# Shaping a nanobody to the strands of a peroxiredoxin

An aspartate offers both a charged side chain and backbone hydrogen-bonding groups on one strand of the target, a SACOL1771-subfamily peroxiredoxin from Bhargavaea beijingensis. Around it lie polar residues and, on neighbouring strands, a hydrophobic patch. The binder is a nanobody, numbered sequentially along its chain, as is the target. All structures and binding outcomes here are computed, not measured.

Target sequence: MAMGKKEIKIVWTGGVAGSGKLEGEYLKTELAIPRSYKGSGEGSEPMELLVSAAATCYIATLTSILENRKLPVEDVTMDSEIEASKEGMKITHVPQIALSADATEEQRQAAEKAMELADKACTVGNLLEKAGAEIDIRGLVLNR

Starting nanobody: EVQLVESGGGLVQAGGSLRLSCVASGITDRIINYAWYRQPPGNERDWVATILLRRTEYADSVKGRFTVSRDNAKNTLYLQMNSLEPEDTATYYCWDYENKIWGQGTLVTVSS

Structure prediction before any mutation:
Amino acid sequence: MAMGKKEIKIVWTGGVAGSGKLEGEYLKTELAIPRSYKGSGEGSEPMELLVSAAATCYIATLTSILENRKLPVEDVTMDSEIEASKEGMKITHVPQIALSADATEEQRQAAEKAMELADKACTVGNLLEKAGAEIDIRGLVLNR
Amino acid sequence: EVQLVESGGGLVQAGGSLRLSCVASGITDRIINYAWYRQPPGNERDWVATILLRRTEYADSVKGRFTVSRDNAKNTLYLQMNSLEPEDTATYYCWDYENKIWGQGTLVTVSS
């Protein structure tokens, strides 16, 4: 559980077709209601923000595990997706962990395990799963 | 069991275009983490392009000329090849990173 308090401010103008401005200490973005709900669609909205929170938690947790294991990581990139359907909400994280060309098979397996451990340790992801969301990790470990 | 079948190869004049397809069967979800490789005659397989969830990556030799895409409704990966050069002559293979499966390949011959 994260300790402390985080605050944001939102100013919304112009009704359903209008827009909002979200401002926190570091997060600043435009908001809009999606076109499917008769909005402009020209801004961020709850699903994009939700997957952003889940992805941030996941990659931060993964980064900490990789560093603690002292693995020969050259870079980590990640794409994430959230989809809502009649079956519910599903979030997919696709991290790519690039290890040095000299990485051993044991180090590769440790990096693959790190992706699993990060999923189990991610508090935002665990909260969403309690709420009924499915979290799917489809990452890769590559040698460079 | 996952199976990959490439198609769309053939003979084309330099400067021409081809679109390759790779149909994936037996996958449990949509296409993610796939790649195109190619094997020039008498050489090793070389990486061409990778498609991820929201990103694509290309070998320097094909960047700007080749485009990888997918159609999840058809479980099909595509490689659009434009401005083809004789050096692009190769057998092109589809690779599934997660299942570690190759397709059988499709031959592309670029004549000058």

That aspartate is Asp79, and the nanobody's CDR2 lies against it. CDR1 reaches the target's Glu81, Val94 and Arg138, while CDR3 touches Arg138, Leu140 and Leu142. Each variant is compared with the template, the best design so far.

## R54H

R54H in CDR2 leaves predicted affinity about level, and the template stays. Like arginine, histidine rests against the target's Asp79 and hydrogen-bonds to it through the backbone, although the binder's Arg30 loses its bond to target Thr92. The arginine's charge seems dispensable here.

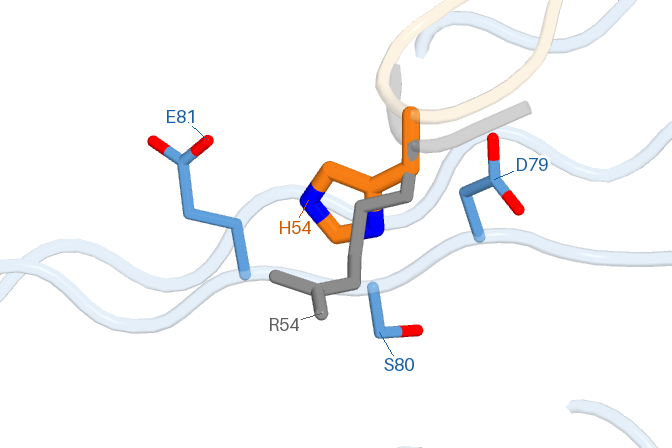
R54H beside target Asp79, Ser80 and Glu81, with the old side chain gray, the new one orange and target residues blue. In every panel, a dashed line is a polar contact in that particular model; the text follows the consensus of the predictions, so the two can differ.

## Y34M

With Y34M in CDR1, predicted affinity rises, and this variant becomes the template. Neither tyrosine nor methionine touches the target steadily, and the binder's Arg55 stops packing against target Asp79, so the contacts do not explain the gain. An indirect effect on loop shape is possible.

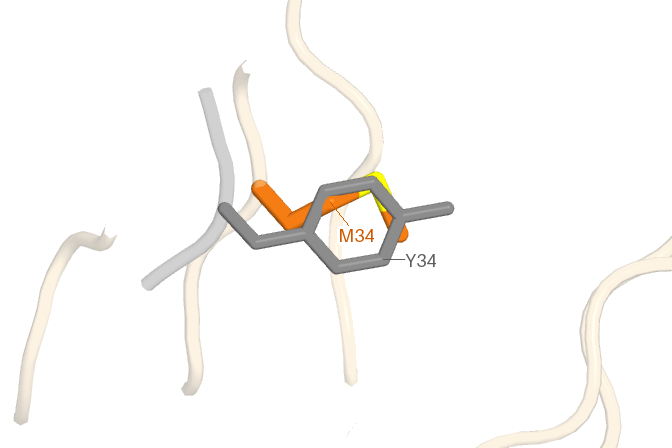
Y34M, with no target residue near enough to be drawn.

## N33H and E98L

Pairing N33H in CDR1 with E98L in CDR3 brings a large predicted loss and is not kept. In the template, Asn33 hydrogen-bonds to the backbone of target Arg138 and touches Leu140, while the binder's Glu98 forms a salt bridge with Arg138. Leucine cannot supply that charge, but the variant has no reliable pose, and either mutation could be responsible.

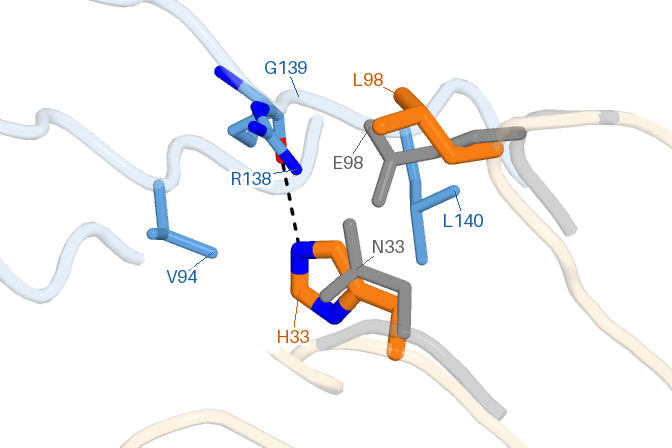
N33H and E98L with target Val94, Arg138, Gly139 and Leu140.

## I32R and R55S

I32R in CDR1 and R55S in CDR2 together underperform badly in silico and are dropped. Ile32 had rested on the target's Val94 and Arg138, while Arg55 touched Thr77, paired with Asp79 and hydrogen-bonded to Gln96. No dependable pose emerges. A new arginine might repel target Arg138, though the two mutations cannot be separated.

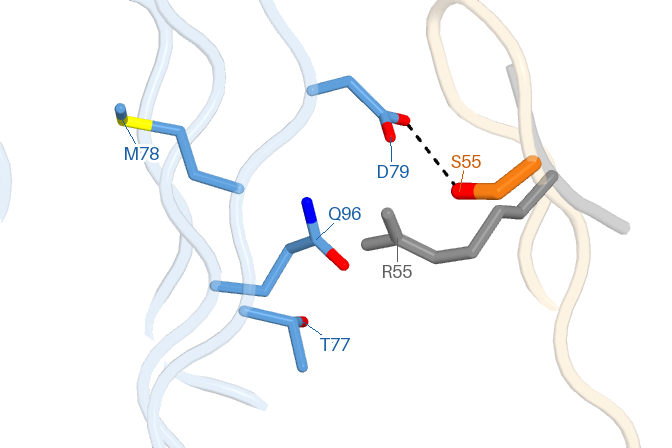
R55S near target Thr77, Met78, Asp79 and Gln96.

## L53P

L53P in CDR2 is predicted to be harmless but no improvement, so Leu53 stays. Proline keeps leucine's contacts with target Asp79 and Val94 and gives up Ser80. The binder's Arg55 loses its salt bridge to target Asp79, while its Glu57 gains one to target Arg144. A compact nonpolar ring apparently suffices in this template.

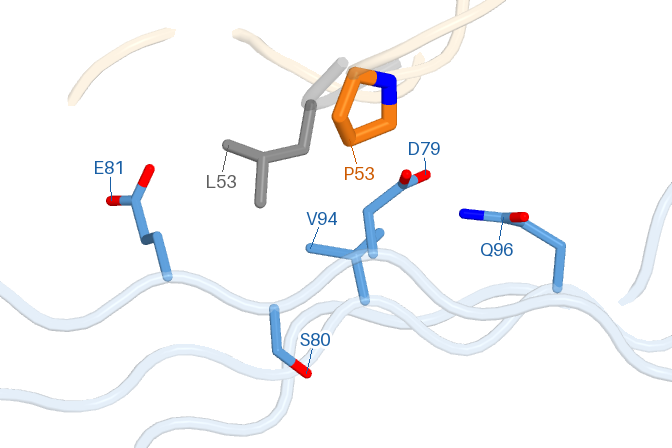
L53P with target Asp79, Ser80, Glu81, Val94 and Gln96.

## R55Y

Predicted affinity falls steeply with R55Y, and the template is unchanged. Tyrosine makes only a backbone hydrogen bond to target Asp79, replacing arginine's salt bridge and its contacts with Thr77 and Gln96. The bulky ring seems to offer nothing in return.

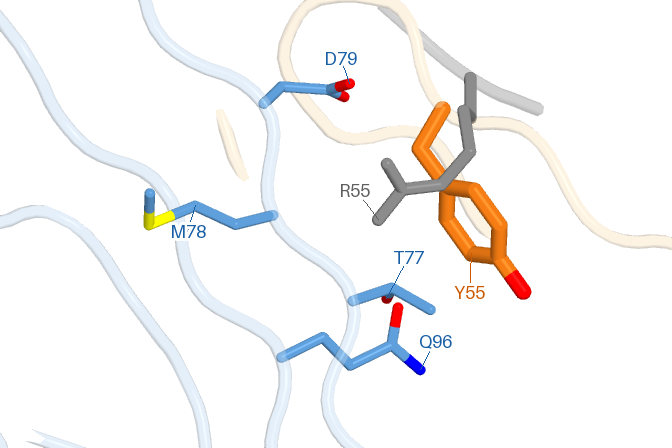
R55Y facing target Thr77, Met78, Asp79 and Gln96.

## L53N

L53N is expected to hurt greatly and is set aside. Leucine lay across the target's Asp79, Ser80 and Val94, whereas the asparagine variant cannot be placed with confidence. The two side chains are similar in size, which suggests that a polar amide is a poor cover for the valine.

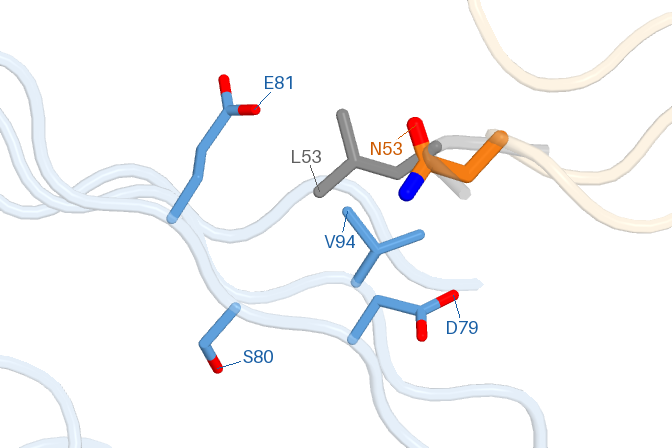
L53N beside target Asp79, Ser80, Glu81 and Val94.

## L52G

L52G in CDR2 gives a predicted loss, so Leu52 remains. Leucine presses against target Gln96, which glycine hardly reaches. The binder also loses the Arg55 salt bridge to target Asp79 and the packing of its Glu98 on target Arg138. Removing the side chain may leave a gap and loosen the loop.

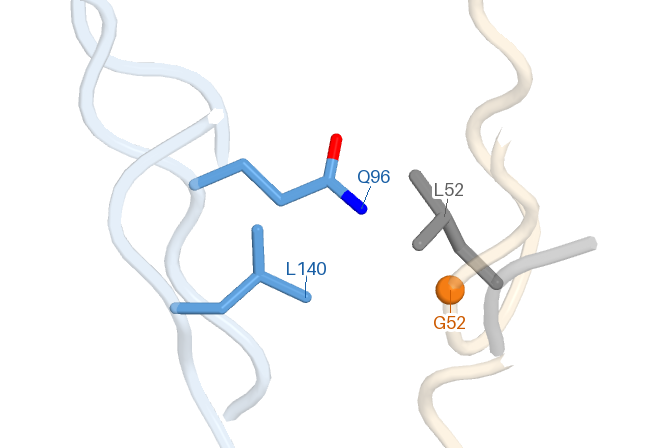
L52G with target Gln96 and Leu140.

## Y97K

Y97K in CDR3 is predicted to be very harmful and is not retained. Tyrosine sat against the target's Leu140, and with lysine the pose becomes uncertain. A long, flexible, positively charged side chain is plausibly a poor partner for that hydrophobic surface.

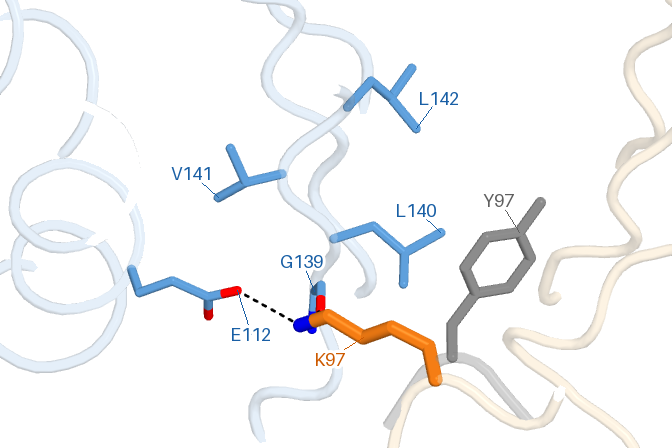
Y97K near target Glu112, Gly139, Leu140, Val141 and Leu142.

## R55I

R55I underperforms in silico, and the template again stands. Isoleucine lies against target Met78 and Asp79 and makes a backbone hydrogen bond to the latter, but cannot reproduce arginine's side-chain bonds to Asp79 and Gln96. New contacts from the binder's Leu52, Leu53 and Glu57 apparently do not compensate, and its Asp29 loses a salt bridge to target Lys90.

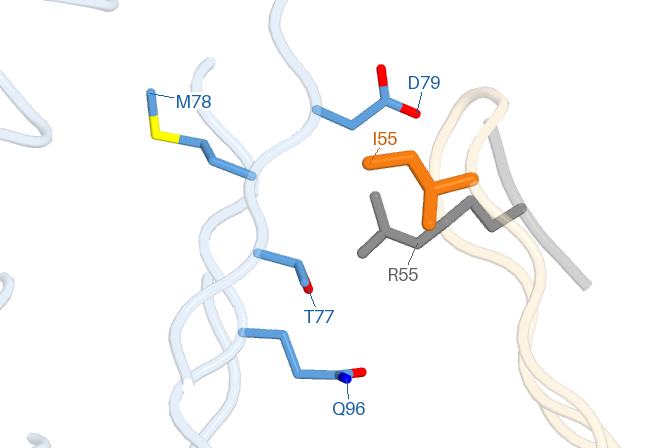
R55I with target Thr77, Met78, Asp79 and Gln96.

## N33P and R55T

N33P with R55T produces a large predicted gain, and both enter the template. Proline trades asparagine's hydrogen bond for broader packing across target Val94, Arg138 and Leu140. Threonine gives up arginine's salt bridge but hydrogen-bonds to target Asp79 through both backbone and side chain.

The binder's Trp47 now reaches target Leu142 and its Thr50 bonds to target Gln96, although its Glu98 no longer pairs with target Arg138. The smaller residue at 55 may let the surfaces settle closer, but this variant cannot divide the credit.

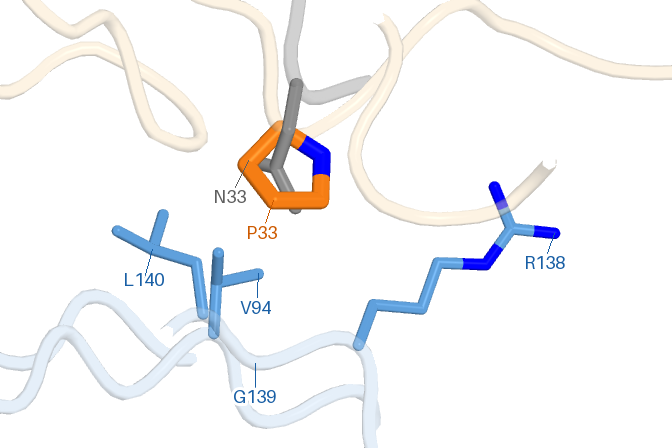
N33P against target Val94, Arg138, Gly139 and Leu140.

## L52F and R54Y

Combining L52F and R54Y in CDR2 sends predicted affinity sharply down, and neither is kept. In the new template, Leu52 nestles among target Thr77, Asp79, Val94 and Gln96, while Arg54 bonds to Asp79 through its backbone. The variant yields no trustworthy pose. Phenylalanine may crowd leucine's space, though tyrosine could also contribute.

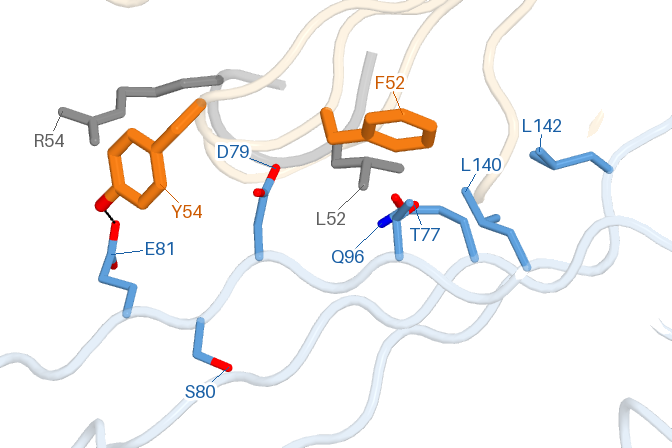
L52F and R54Y with target Thr77, Asp79, Ser80, Glu81, Gln96, Leu140 and Leu142.

## R30N and L53P

R30N in CDR1 with L53P is expected to hurt severely and is discarded. The pose is unresolved, but asparagine cannot replace Arg30's salt bridge to target Glu81. Leu53 now makes a backbone hydrogen bond to target Asp79, and proline lacks the amide hydrogen to donate one. Its earlier tolerance may therefore not carry over, though either mutation could explain the loss.

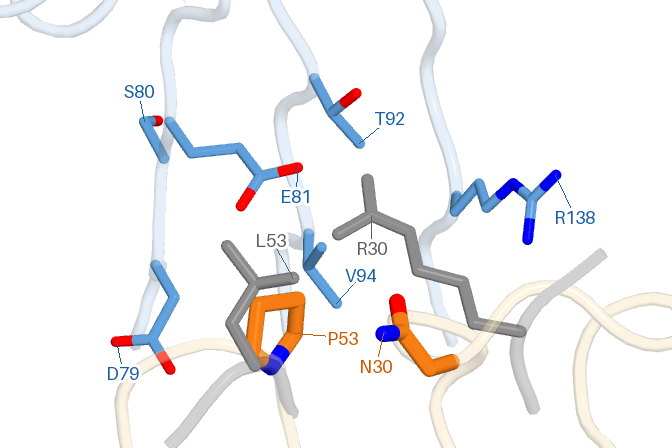
R30N and L53P, laid onto the template's pose, with target Asp79, Ser80, Glu81, Thr92, Val94 and Arg138.

## L53Y and Y97D

L53Y plus Y97D registers a predicted loss, leaving the template in place. Tyr53 preserves leucine's contacts and extends to target Thr92, and Asp97 still touches target Leu140. The binder's Ile32 shifts from target Arg138 to Val94. These contacts give no clear cause, although a carboxylate beside a leucine may be costly.

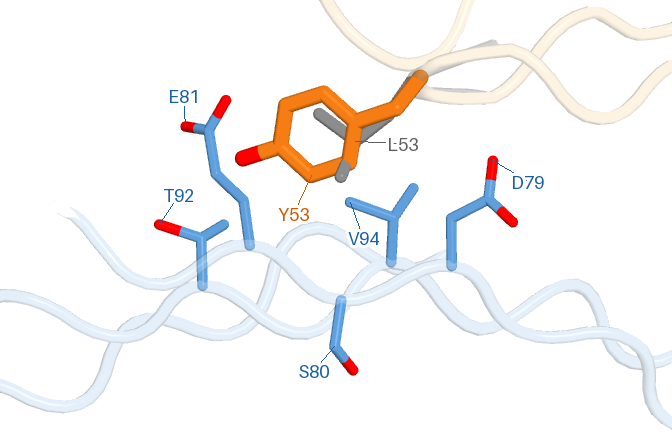
L53Y with target Asp79, Ser80, Glu81, Thr92 and Val94.

## L53N on the Pro33 and Thr55 template

In this setting, L53N is again predicted to be very harmful and is not adopted. Leucine had covered target Asp79, Ser80, Glu81 and Val94, and asparagine once more leaves no convincing pose. The repeat supports a preference for nonpolar packing here.

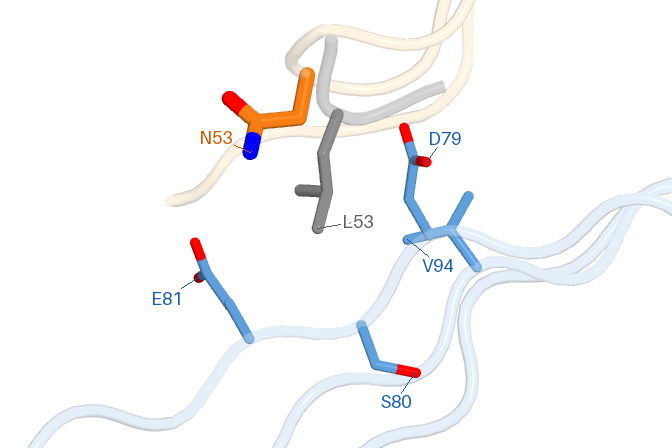
L53N, laid onto the template's pose, near target Asp79, Ser80, Glu81 and Val94.

## L52M

L52M underperforms by a wide margin in silico, so leucine stays. Methionine keeps contact with target Asp79, Val94 and Gln96 but swaps Thr77 for Leu140. Although the binder's Glu98 regains its salt bridge, its Pro33 leaves target Val94 and Arg138, and its Trp47 leaves target Leu142. The longer, unbranched side chain seems to disturb neighbouring packing.

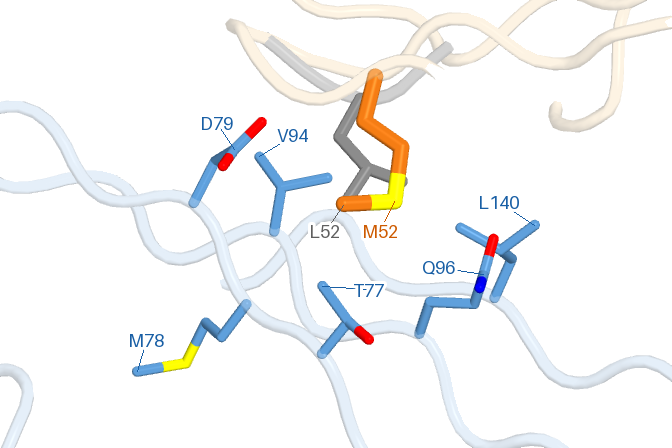
L52M among target Thr77, Met78, Asp79, Val94, Gln96 and Leu140.

## T55R

Restoring arginine with T55R causes a large predicted loss, and Thr55 is retained. Threonine's hydrogen bonds to target Asp79 give way to an uncertain pose. Proline at 33 therefore does not deliver the earlier gain alone. Alongside it, a short hydroxyl side chain appears to suit the site better than a long charged one.

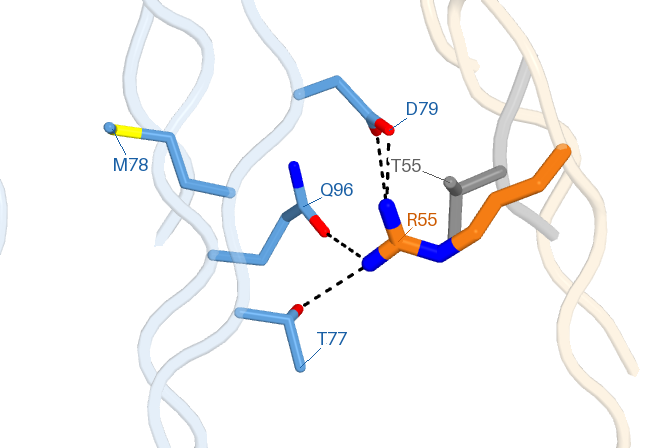
T55R beside target Thr77, Met78, Asp79 and Gln96.

## E57V and Y97H

E57V in CDR2 and Y97H in CDR3 together outperform the template in silico and are carried forward. Valine rests on target Thr77, giving up glutamate's bonds to Thr77, Gln96 and Arg144 but also its likely repulsion from Asp75. Histidine keeps a ring against target Leu140 and adds a hydrogen bond to Glu112. The binder's Glu98 also recovers its salt bridge to target Arg138. Either mutation, or both, may drive the gain.

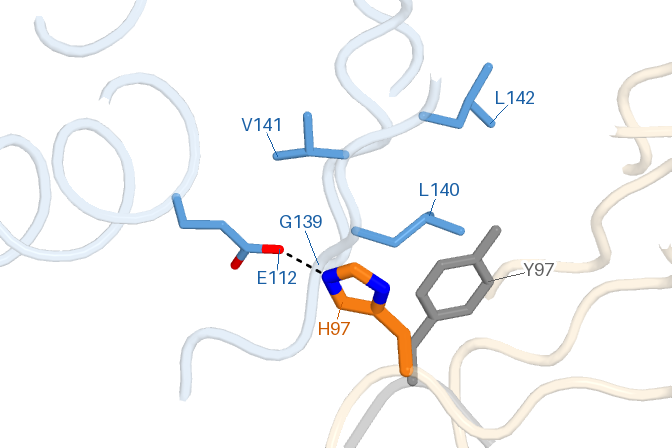
Y97H with target Glu112, Gly139, Leu140, Val141 and Leu142.

## The resulting nanobody

The best design carries N33P, Y34M, R55T, E57V and Y97H. Its modelled interface is confident, and its predicted affinity is far above that of the start.

Final sequence: EVQLVESGGGLVQAGGSLRLSCVASGITDRIIPMAWYRQPPGNERDWVATILLRTTVYADSVKGRFTVSRDNAKNTLYLQMNSLEPEDTATYYCWDHENKIWGQGTLVTVSS

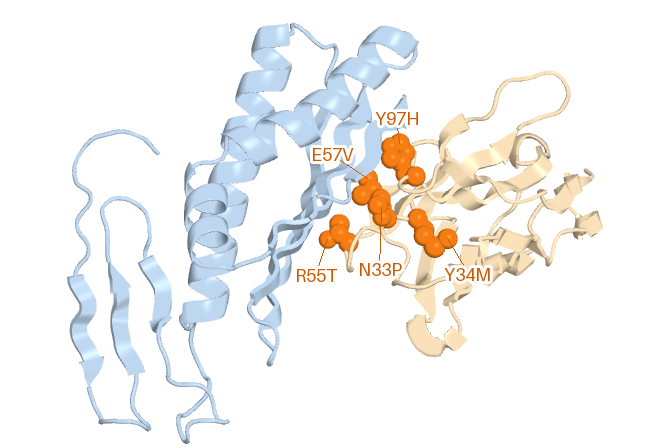
The final complex, with the target pale blue, the binder pale orange and side chains that differ from the start as orange spheres.

## What this target wants

The predictions favor a CDR2 that hydrogen-bonds to target Asp79 through the backbone of binder positions 53 to 55. Leucines at 52 and 53 cover target Val94, and a small threonine at 55 adds a side-chain bond to Asp79. The side chain at 54 looks less critical, at least in the starting design.

Around the target's Leu140 and Leu142, the models favor close packing from binder Pro33, Trp47 and a ring at 97, where histidine also reaches target Glu112. Complementary charges line the edge: binder Arg30 meets target Glu81, and binder Asp29 and Glu98 meet target Arg138. Met34 is predicted to help without steady contact, while Pro33, Val57 and His97 improved the design only as members of pairs.

The predictions disfavor glycine or methionine at binder position 52, asparagine at 53, lysine at 97, and tyrosine or isoleucine at 55, as well as arginine there once Pro33 is present. An added contact or salt bridge is not expected to help if it disrupts the surrounding fit.